# Designing a minibinder for a UspA domain-containing protein

How can a small protein grip a surface that is part oily, part charged and part bare backbone? This site on a UspA domain-containing protein offers an exposed strand edge flanked by helices, with methionines and isoleucines lying among acidic side chains. A binder must cover the nonpolar groups while leaving the polar ones with partners. All structures and binding effects here come from computation, not experiment.

Target sequence: MVLIDKMERILAVCEFHGECEKVIQKVLEIGSEGDFVYILYFIPSKMHETIDKKAHTMIKGEAKKVLQTCIEKIRKEEISCKGKIKRGNAFSAMKKIVNKYKSTLIIIGYDKKGLFSHYSMEELMQKIADIASIPVMVVK

Starting binder, 75 residues: DVIKFIISYYKELIKKSSDKKLLEIKIYKSSSSKSSIHFINNSGKTKVIFPEKKTSLSKAKIKKILKKLAEESKK

This is the structural model for those sequences.
Amino acid sequence: MVLIDKMERILAVCEFHGECEKVIQKVLEIGSEGDFVYILYFIPSKMHETIDKKAHTMIKGEAKKVLQTCIEKIRKEEISCKGKIKRGNAFSAMKKIVNKYKSTLIIIGYDKKGLFSHYSMEELMQKIADIASIPVMVVK
Amino acid sequence: DVIKFIISYYKELIKKSSDKKLLEIKIYKSSSSKSSIHFINNSGKTKVIFPEKKTSLSKAKIKKILKKLAEESKK
Repeated sequence: MVLIDKMERILAVCEFHGECEKVIQKVLEIGSEGDFVYILYFIPSKMHETIDKKAHTMIKGEAKKVLQTCIEKIRKEEISCKGKIKRGNAFSAMKKIVNKYKSTLIIIGYDKKGLFSHYSMEELMQKIADIASIPVMVVK
Repeated sequence: DVIKFIISYYKELIKKSSDKKLLEIKIYKSSSSKSSIHFINNSGKTKVIFPEKKTSLSKAKIKKILKKLAEESKK
């Protein structure tokens, strides 16, 4: 075991729209064998008029397939990985994971049409850094 | 400390590079005198913030992150 490459604990945050791929690519570039990755995969809340329970279940089912694919990609590199599908308050979920797993780095995807579109990239980074107090990487 | 390490390594990366514009660095101070180090690659695709508080992120990983940001700037 090389002390220089300490086991890091990475929180990867992505959303439904394919942004998970950009985040996972960055995880694979930075991660090392023996690291741990937790993936928070956000899906949109129920739409008011057009989403019934069946559509909601189908969207969640598709998200689970994408998440599992991402987990397997990471595990192929001998990196431990877990993940969860989430809706709701992204910052609260991130804070809980950081505290639970003692995350050392957050990698998060940013899309102007995505979950965090209400923030500039800089505003998002600062907000996450304030609540987590760990390094944050944002990927476009 | 980690902040001094980050700055020293950034200076080494820039000195060794034929392209002095590989990474833009800003040291941002809040109104409460807290500071953070922001790195933005030239493409604007990836940004990293290191908060002032001590972090458990290893020095080796910090070097790897900064190297990868610099490599992305060439693309």

The binder's third strand pairs with the target strand around V136 and V138, while its second helix lies against target I30. Every substitution is in the binder, and each mutant is compared with the baseline, the best design so far.

## 1. K47A and I49S

What happens when K47A and I49S shorten two side chains on the pairing strand?

Predicted affinity is higher, and this mutant becomes the baseline. Position 47 gives up packing on target M121, and position 49 on A129 and V136, but both keep M125 and their backbone hydrogen bonds. Binder Y28 and H38 now reach target Q126 and M125, so smaller side chains may let the sheet settle closer.

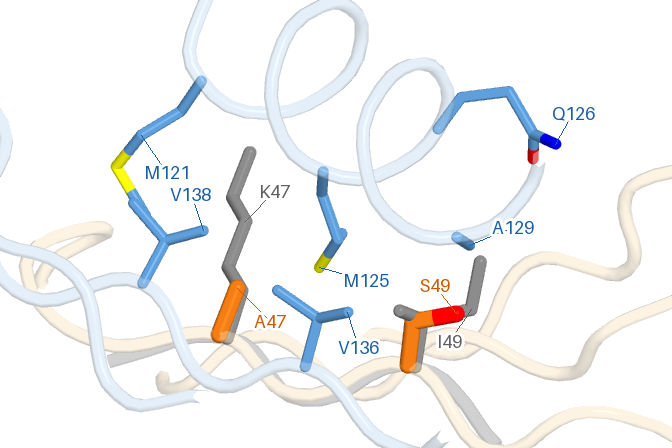
K47A and I49S near target M121, M125, A129, V136 and V138, with old side chains gray, new ones orange and target residues blue. Throughout, dashed lines are the polar contacts of just the one model drawn; some don't hold up in repeat predictions, and the text doesn't count them.

## 2. I25L, K34L and I40E

How do I25L in the first strand and K34L and I40E in the second fare?

Predicted affinity is about the same, so the baseline stays. Position 25 makes no lasting contact either way. L34 cannot keep lysine's hydrogen bonds to target S133 and the D130 backbone, and E40 replaces packing on target E122 with a nearby like charge. Both changes appear tolerable here.

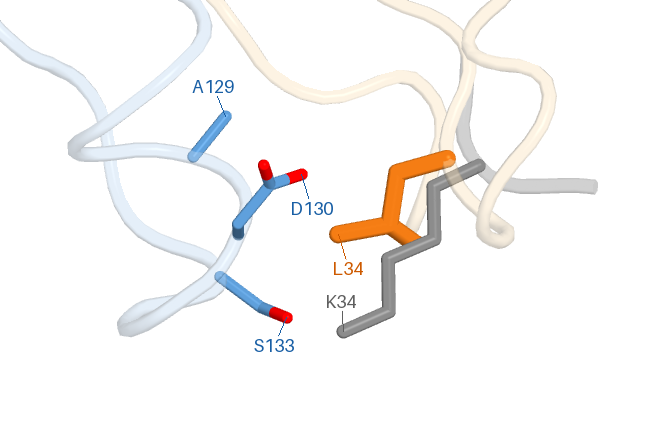
K34L beside target A129, D130 and S133.

## 3. Y28F, P51E and E72P

What follows from Y28F in the first strand, P51E in the third and E72P in the second helix?

The mutant is far less likely to bind, by the model, and has no reliable placement. In the baseline, Y28 rests on target Q126, P51 covers I134 and P135, and E72 forms a salt bridge with K26. A charge against nonpolar residues or a proline in a helix could each be responsible.

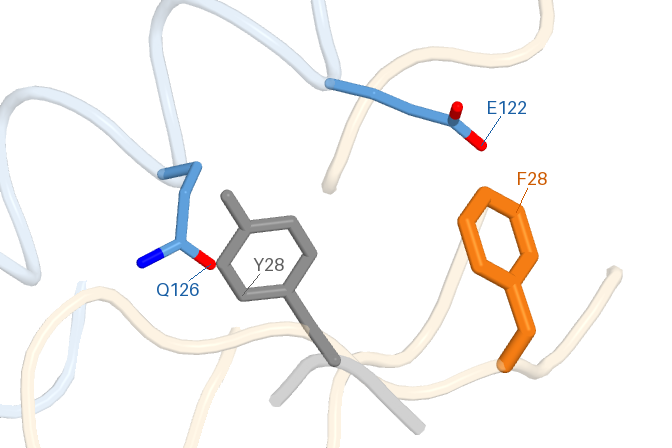
Y28F near target E122 and Q126, overlaid on the earlier design's pose.

## 4. Y28I, S31P and N41T

What about Y28I in the first strand, with S31P and N41T in loops?

Predicted affinity rises, and all three are carried forward. I28 only grazes target Q126, where tyrosine packed, and positions 31 and 41 make no lasting contact before or after. However, binder S32 and S33 gain hydrogen bonds to target D130. Proline may stiffen their loop helpfully, though its effect is not isolated.

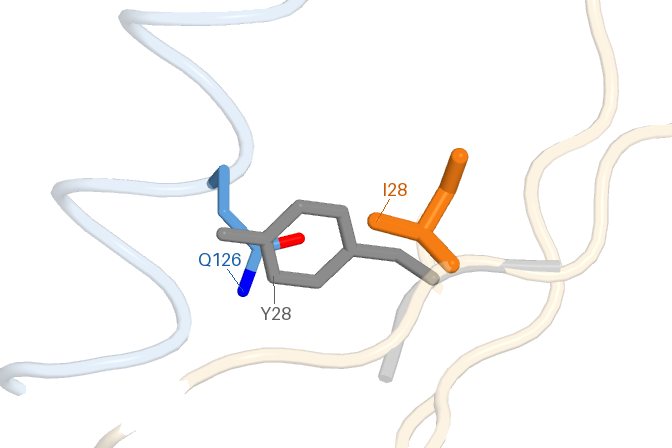
Y28I beside target Q126.

## 5. I40E, K68R and L69Y

What if I40E is combined with K68R and L69Y in the second helix?

Predicted affinity is much lower, and the model cannot place the binder with confidence. The original residues only brush target E122, E29 and M137, respectively. Since mutant 2 tolerated I40E, suspicion falls on the helix, where tyrosine may be too bulky.

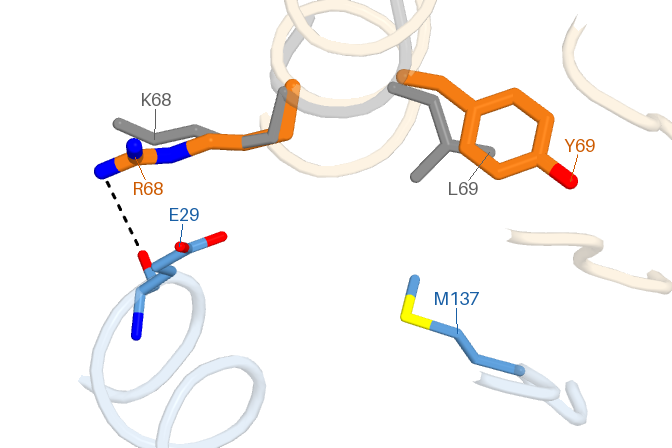
K68R and L69Y near target E29 and M137.

## 6. H38N and A47M

How does the sheet respond to H38N and A47M?

Predicted affinity holds level, and neither is kept. N38 packs on target M125 as histidine did, while M47 extends beyond M125 to M121 and E122. Binder S32 loses its hydrogen bond to target D130, perhaps offsetting the added packing.

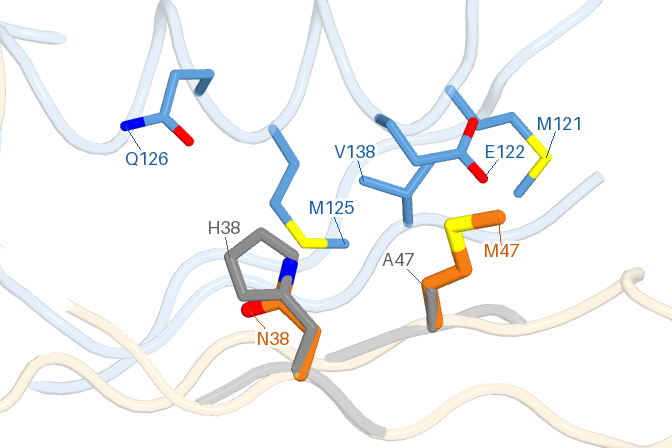
A47M and H38N near target M121, E122, M125 and Q126.

## 7. A47R and F50Y

What do A47R and F50Y do on the pairing strand?

By the model, binding is about as likely as before. R47 adds a salt bridge with target E122, and Y50 covers P135 as phenylalanine did, while binder S33 loses its bond to target D130. An exposed salt bridge may gain little because water already satisfies both charges.

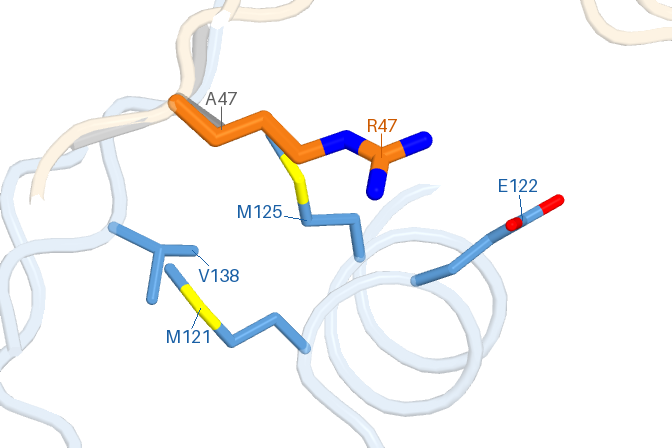
A47R beside target M121, E122, M125 and V138.

## 8. H38Y, V48W and E72D

What comes of H38Y and V48W in the sheet, with E72D in the second helix?

Predicted affinity falls steeply. Y38 adds target E122 to its M125 contact, and W48 spreads from M137 to P135. D72 keeps the salt bridge with target K26 but sits near the like charge of E29. Binder I65 loses target L105, so tryptophan may be wedging the helix away.

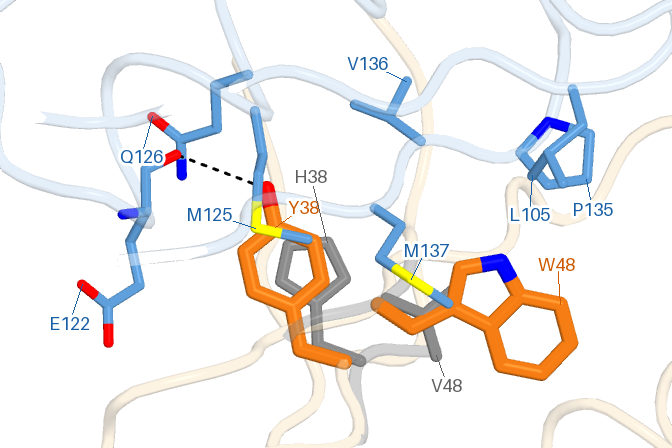
V48W and H38Y near target L105, E122, M125, P135 and M137.

## 9. I65V and L69I

How do I65V and L69I affect the second helix?

This mutant is much less likely to bind, by the model. V65 keeps target I30 but loses L105, and I69 loses leucine's light touch on M137. Both new side chains branch near the backbone, which suits helices less well than leucine's shape, but the small contact losses hardly explain so large a drop.

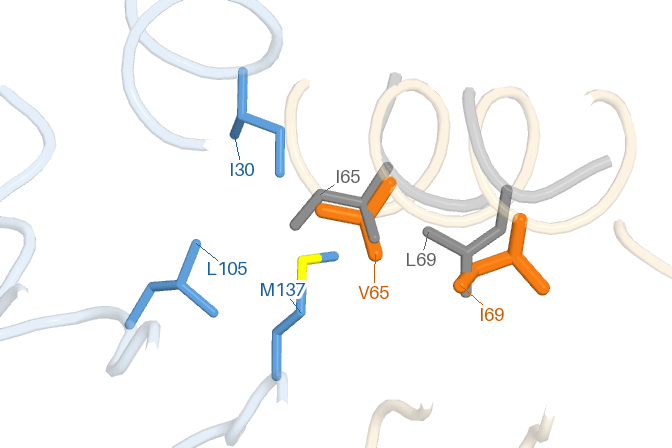
I65V and L69I near target I30, L105 and M137.

## 10. S30L, V48T and A60H

What results from S30L and V48T in the sheet and A60H in the second helix?

Predicted affinity is essentially unchanged. L30 trades a hydrogen bond to target D130 for packing on Q126, A129 and D130. T48, similar in shape to valine, still rests on target M137, and H60 packs on D5, which alanine only skimmed. Gains and losses seem to balance.

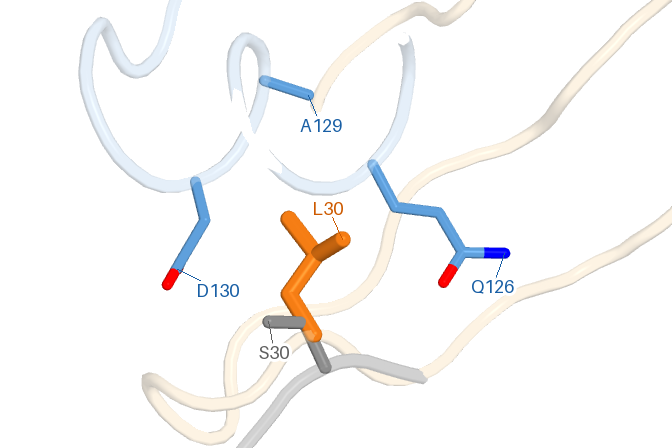
S30L beside target Q126, A129 and D130.

## 11. A47V, V48Y and K61M

What if A47V and V48Y on the pairing strand accompany K61M in the second helix?

Predicted affinity drops sharply, with no dependable pose. Baseline K61 packs on target E8 and I30, hydrogen-bonds to S32 and the I30 backbone, and forms a salt bridge with D35. Methionine lacks the charged tip for those bonds. Y48 may also crowd target M137.

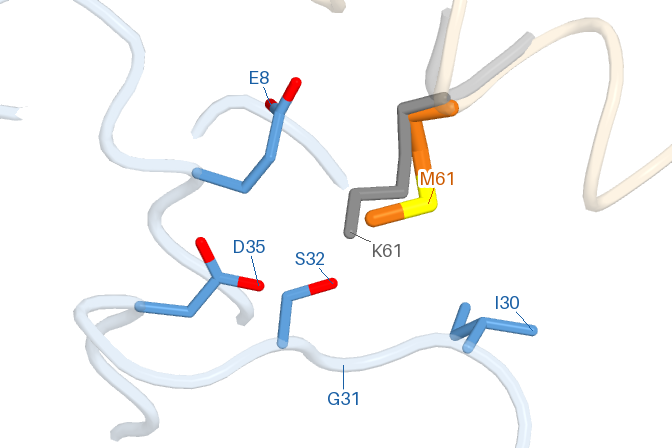
K61M among target E8, I30, G31, S32 and D35.

## 12. S32D, F50Y and K61F

How does the loop substitution S32D fare alongside F50Y and K61F?

Binding is far less likely, by the model, which finds no convincing arrangement. Mutant 7 tolerated F50Y, pointing to the other two. Aspartate could repel target D130, formerly serine's hydrogen-bond partner, and phenylalanine cannot supply lysine's polar bonds.

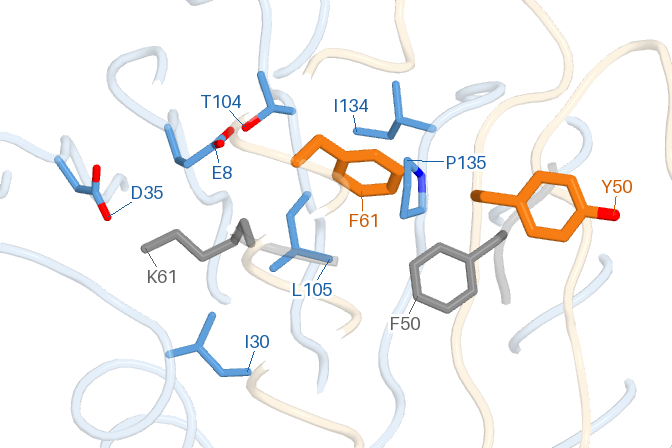
K61F and F50Y near target E8, I30, D35 and P135, overlaid on the earlier design's pose.

## 13. F50W and K61L

What is the effect of F50W with K61L?

Predicted affinity is far lower, and the pose is uncertain. Tryptophan may overfill the space at target P135, while leucine offers no charge to D35. Three uncharged replacements suggest that K61 matters, although none is tested alone.

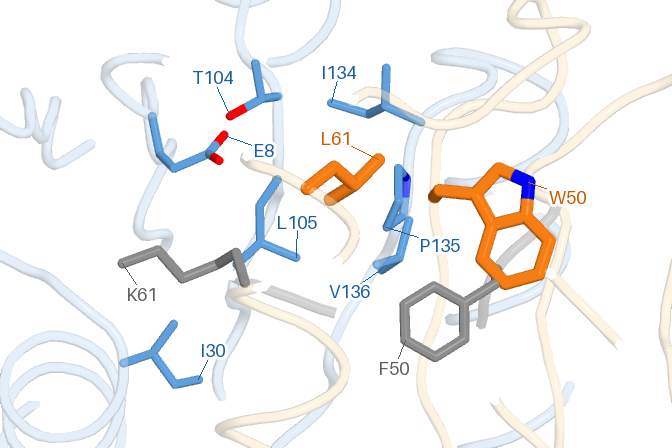
K61L and F50W near target E8, I30, I134 and P135, overlaid on the earlier design's pose.

## 14. A47R, L57Y and E72F

What happens with A47R, L57Y in the loop before the second helix, and E72F?

The model makes binding much less likely and settles on no trustworthy pose. Mutant 7 accommodated A47R. More plausibly, tyrosine fits poorly where leucine nestles against target E8, T104 and P135, or losing the salt bridge to target K26 is costly.

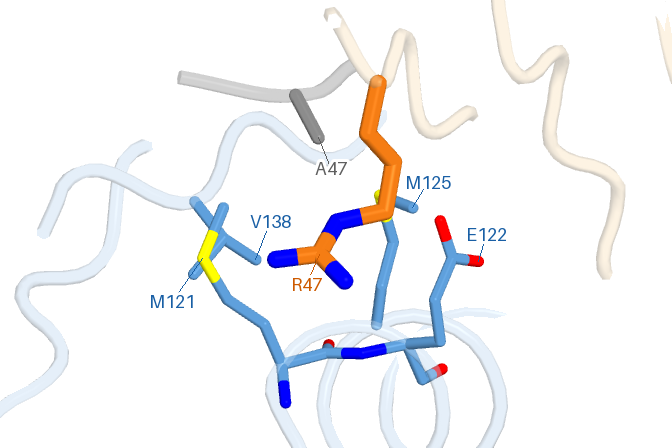
A47R near target M121, E122 and M125, overlaid on the earlier design's pose.

## 15. G44D and S49H

How do G44D, in the loop before the pairing strand, and S49H on that strand perform?

Predicted affinity is lower. D44 gains a salt bridge and a backbone hydrogen bond with target K140, and H49 adds A129 to its M125 packing, while binder S33 loses target D130. Losing glycine's flexibility or restoring bulk at 49 may outweigh the gains.

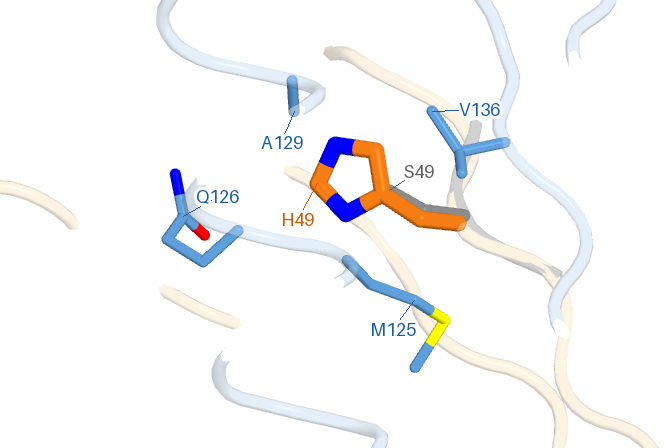
S49H beside target M125, Q126, A129 and V136.

## 16. K45P, A60I and K68L

What do K45P, just before the pairing strand, and the helix substitutions A60I and K68L bring?

Predicted affinity is much lower, and the binder shifts. P45 loses the backbone hydrogen bond with target K140, plausibly because proline has no amide hydrogen. Positions 60 and 68 lose faint contacts with target D5 and E29. Hydrogen bonds to target D130 and the I30 backbone also disappear.

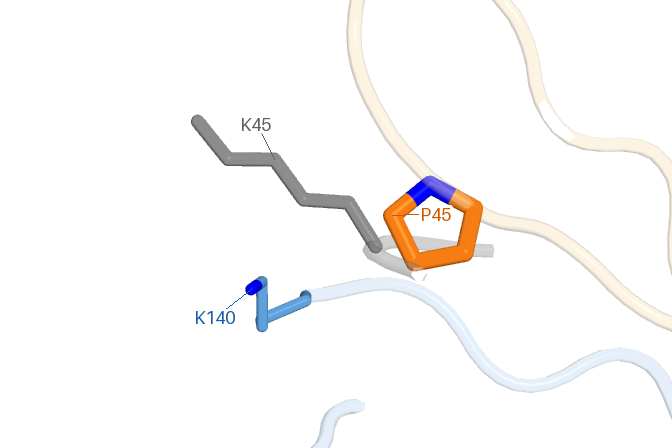
K45P beside target K140.

## 17. S32K, H38A and I65V

How do S32K in the loop, H38A in the second strand and I65V combine?

This mutant is more likely to bind, by the model, and becomes the baseline. K32 packs on target D130 and bonds to it through its backbone. A38 largely withdraws from target M125, and binder I28 now packs on E122, M125 and Q126, perhaps using the freed space. V65 again loses target L105, so that loss alone is unlikely to explain mutant 9.

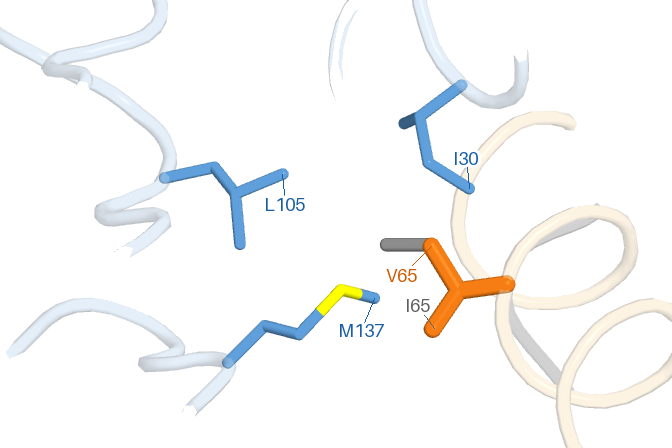
I65V near target I30, L105 and M137.

## 18. I40E, T55N and K68V

What follows from I40E, the loop substitution T55N and K68V in the second helix?

Predicted affinity stays about level, and the baseline stands. Position 40 has no lasting contact either way, and N55 loses a glancing one with target P135. V68 packs on target K26 and E29, but binder K26 loses its salt bridge with target E122, perhaps cancelling any benefit.

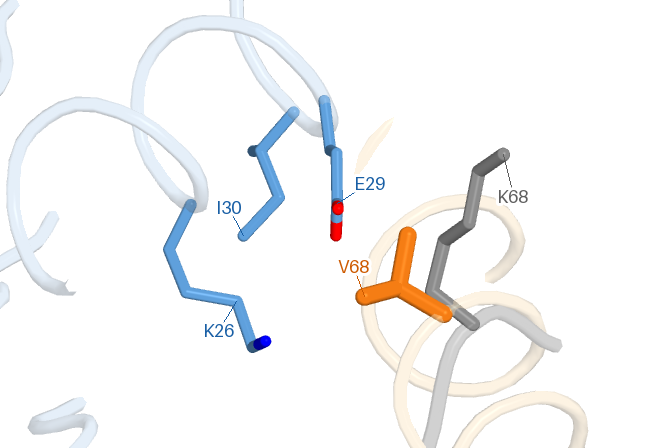
K68V beside target K26, E29 and I30.

## What this target wants

Mutant 17 is the best overall, with a confidently modelled interface and far higher predicted affinity than the start. It carries Y28I, S31P, S32K, H38A, N41T, K47A, I49S and I65V.

Final binder: DVIKFIISYYKELIKKSSDKKLLEIKIIKSPKSKSSIAFITNSGKTAVSFPEKKTSLSKAKIKKVLKKLAEESKK

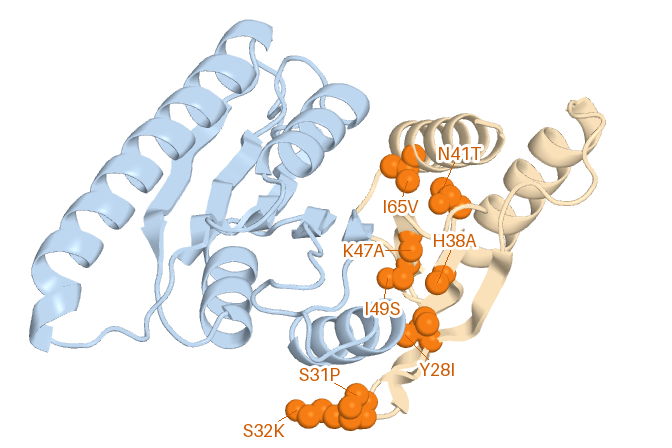
The final complex, with the target pale blue, the binder pale orange and side chains that differ from the start as orange spheres.

The predictions favor backbone pairing from binder positions 45, 47 and 49 to target K140, V138 and V136. Small residues at 38 and 49 appear to suit the surface around target M125, with I28 packing alongside; position 47 accepts alanine or longer, flexible side chains. Binder residues 30 to 32 supply hydrogen bonds and packing at target D130.

The favored designs keep a compact residue at 48 against target M137, phenylalanine or tyrosine at 50 and proline at 51 over P135, leucine at 57 and 69, and valine or isoleucine at 65 against target I30. They also keep K61 for target D35 and E72 for target K26.

The predictions argue against aromatic bulk at 48, proline at 45 and replacing K61 or E72, though these are inferences from combined substitutions. Extra contacts do not reliably raise predicted affinity; how the binder fits as a whole appears to matter more.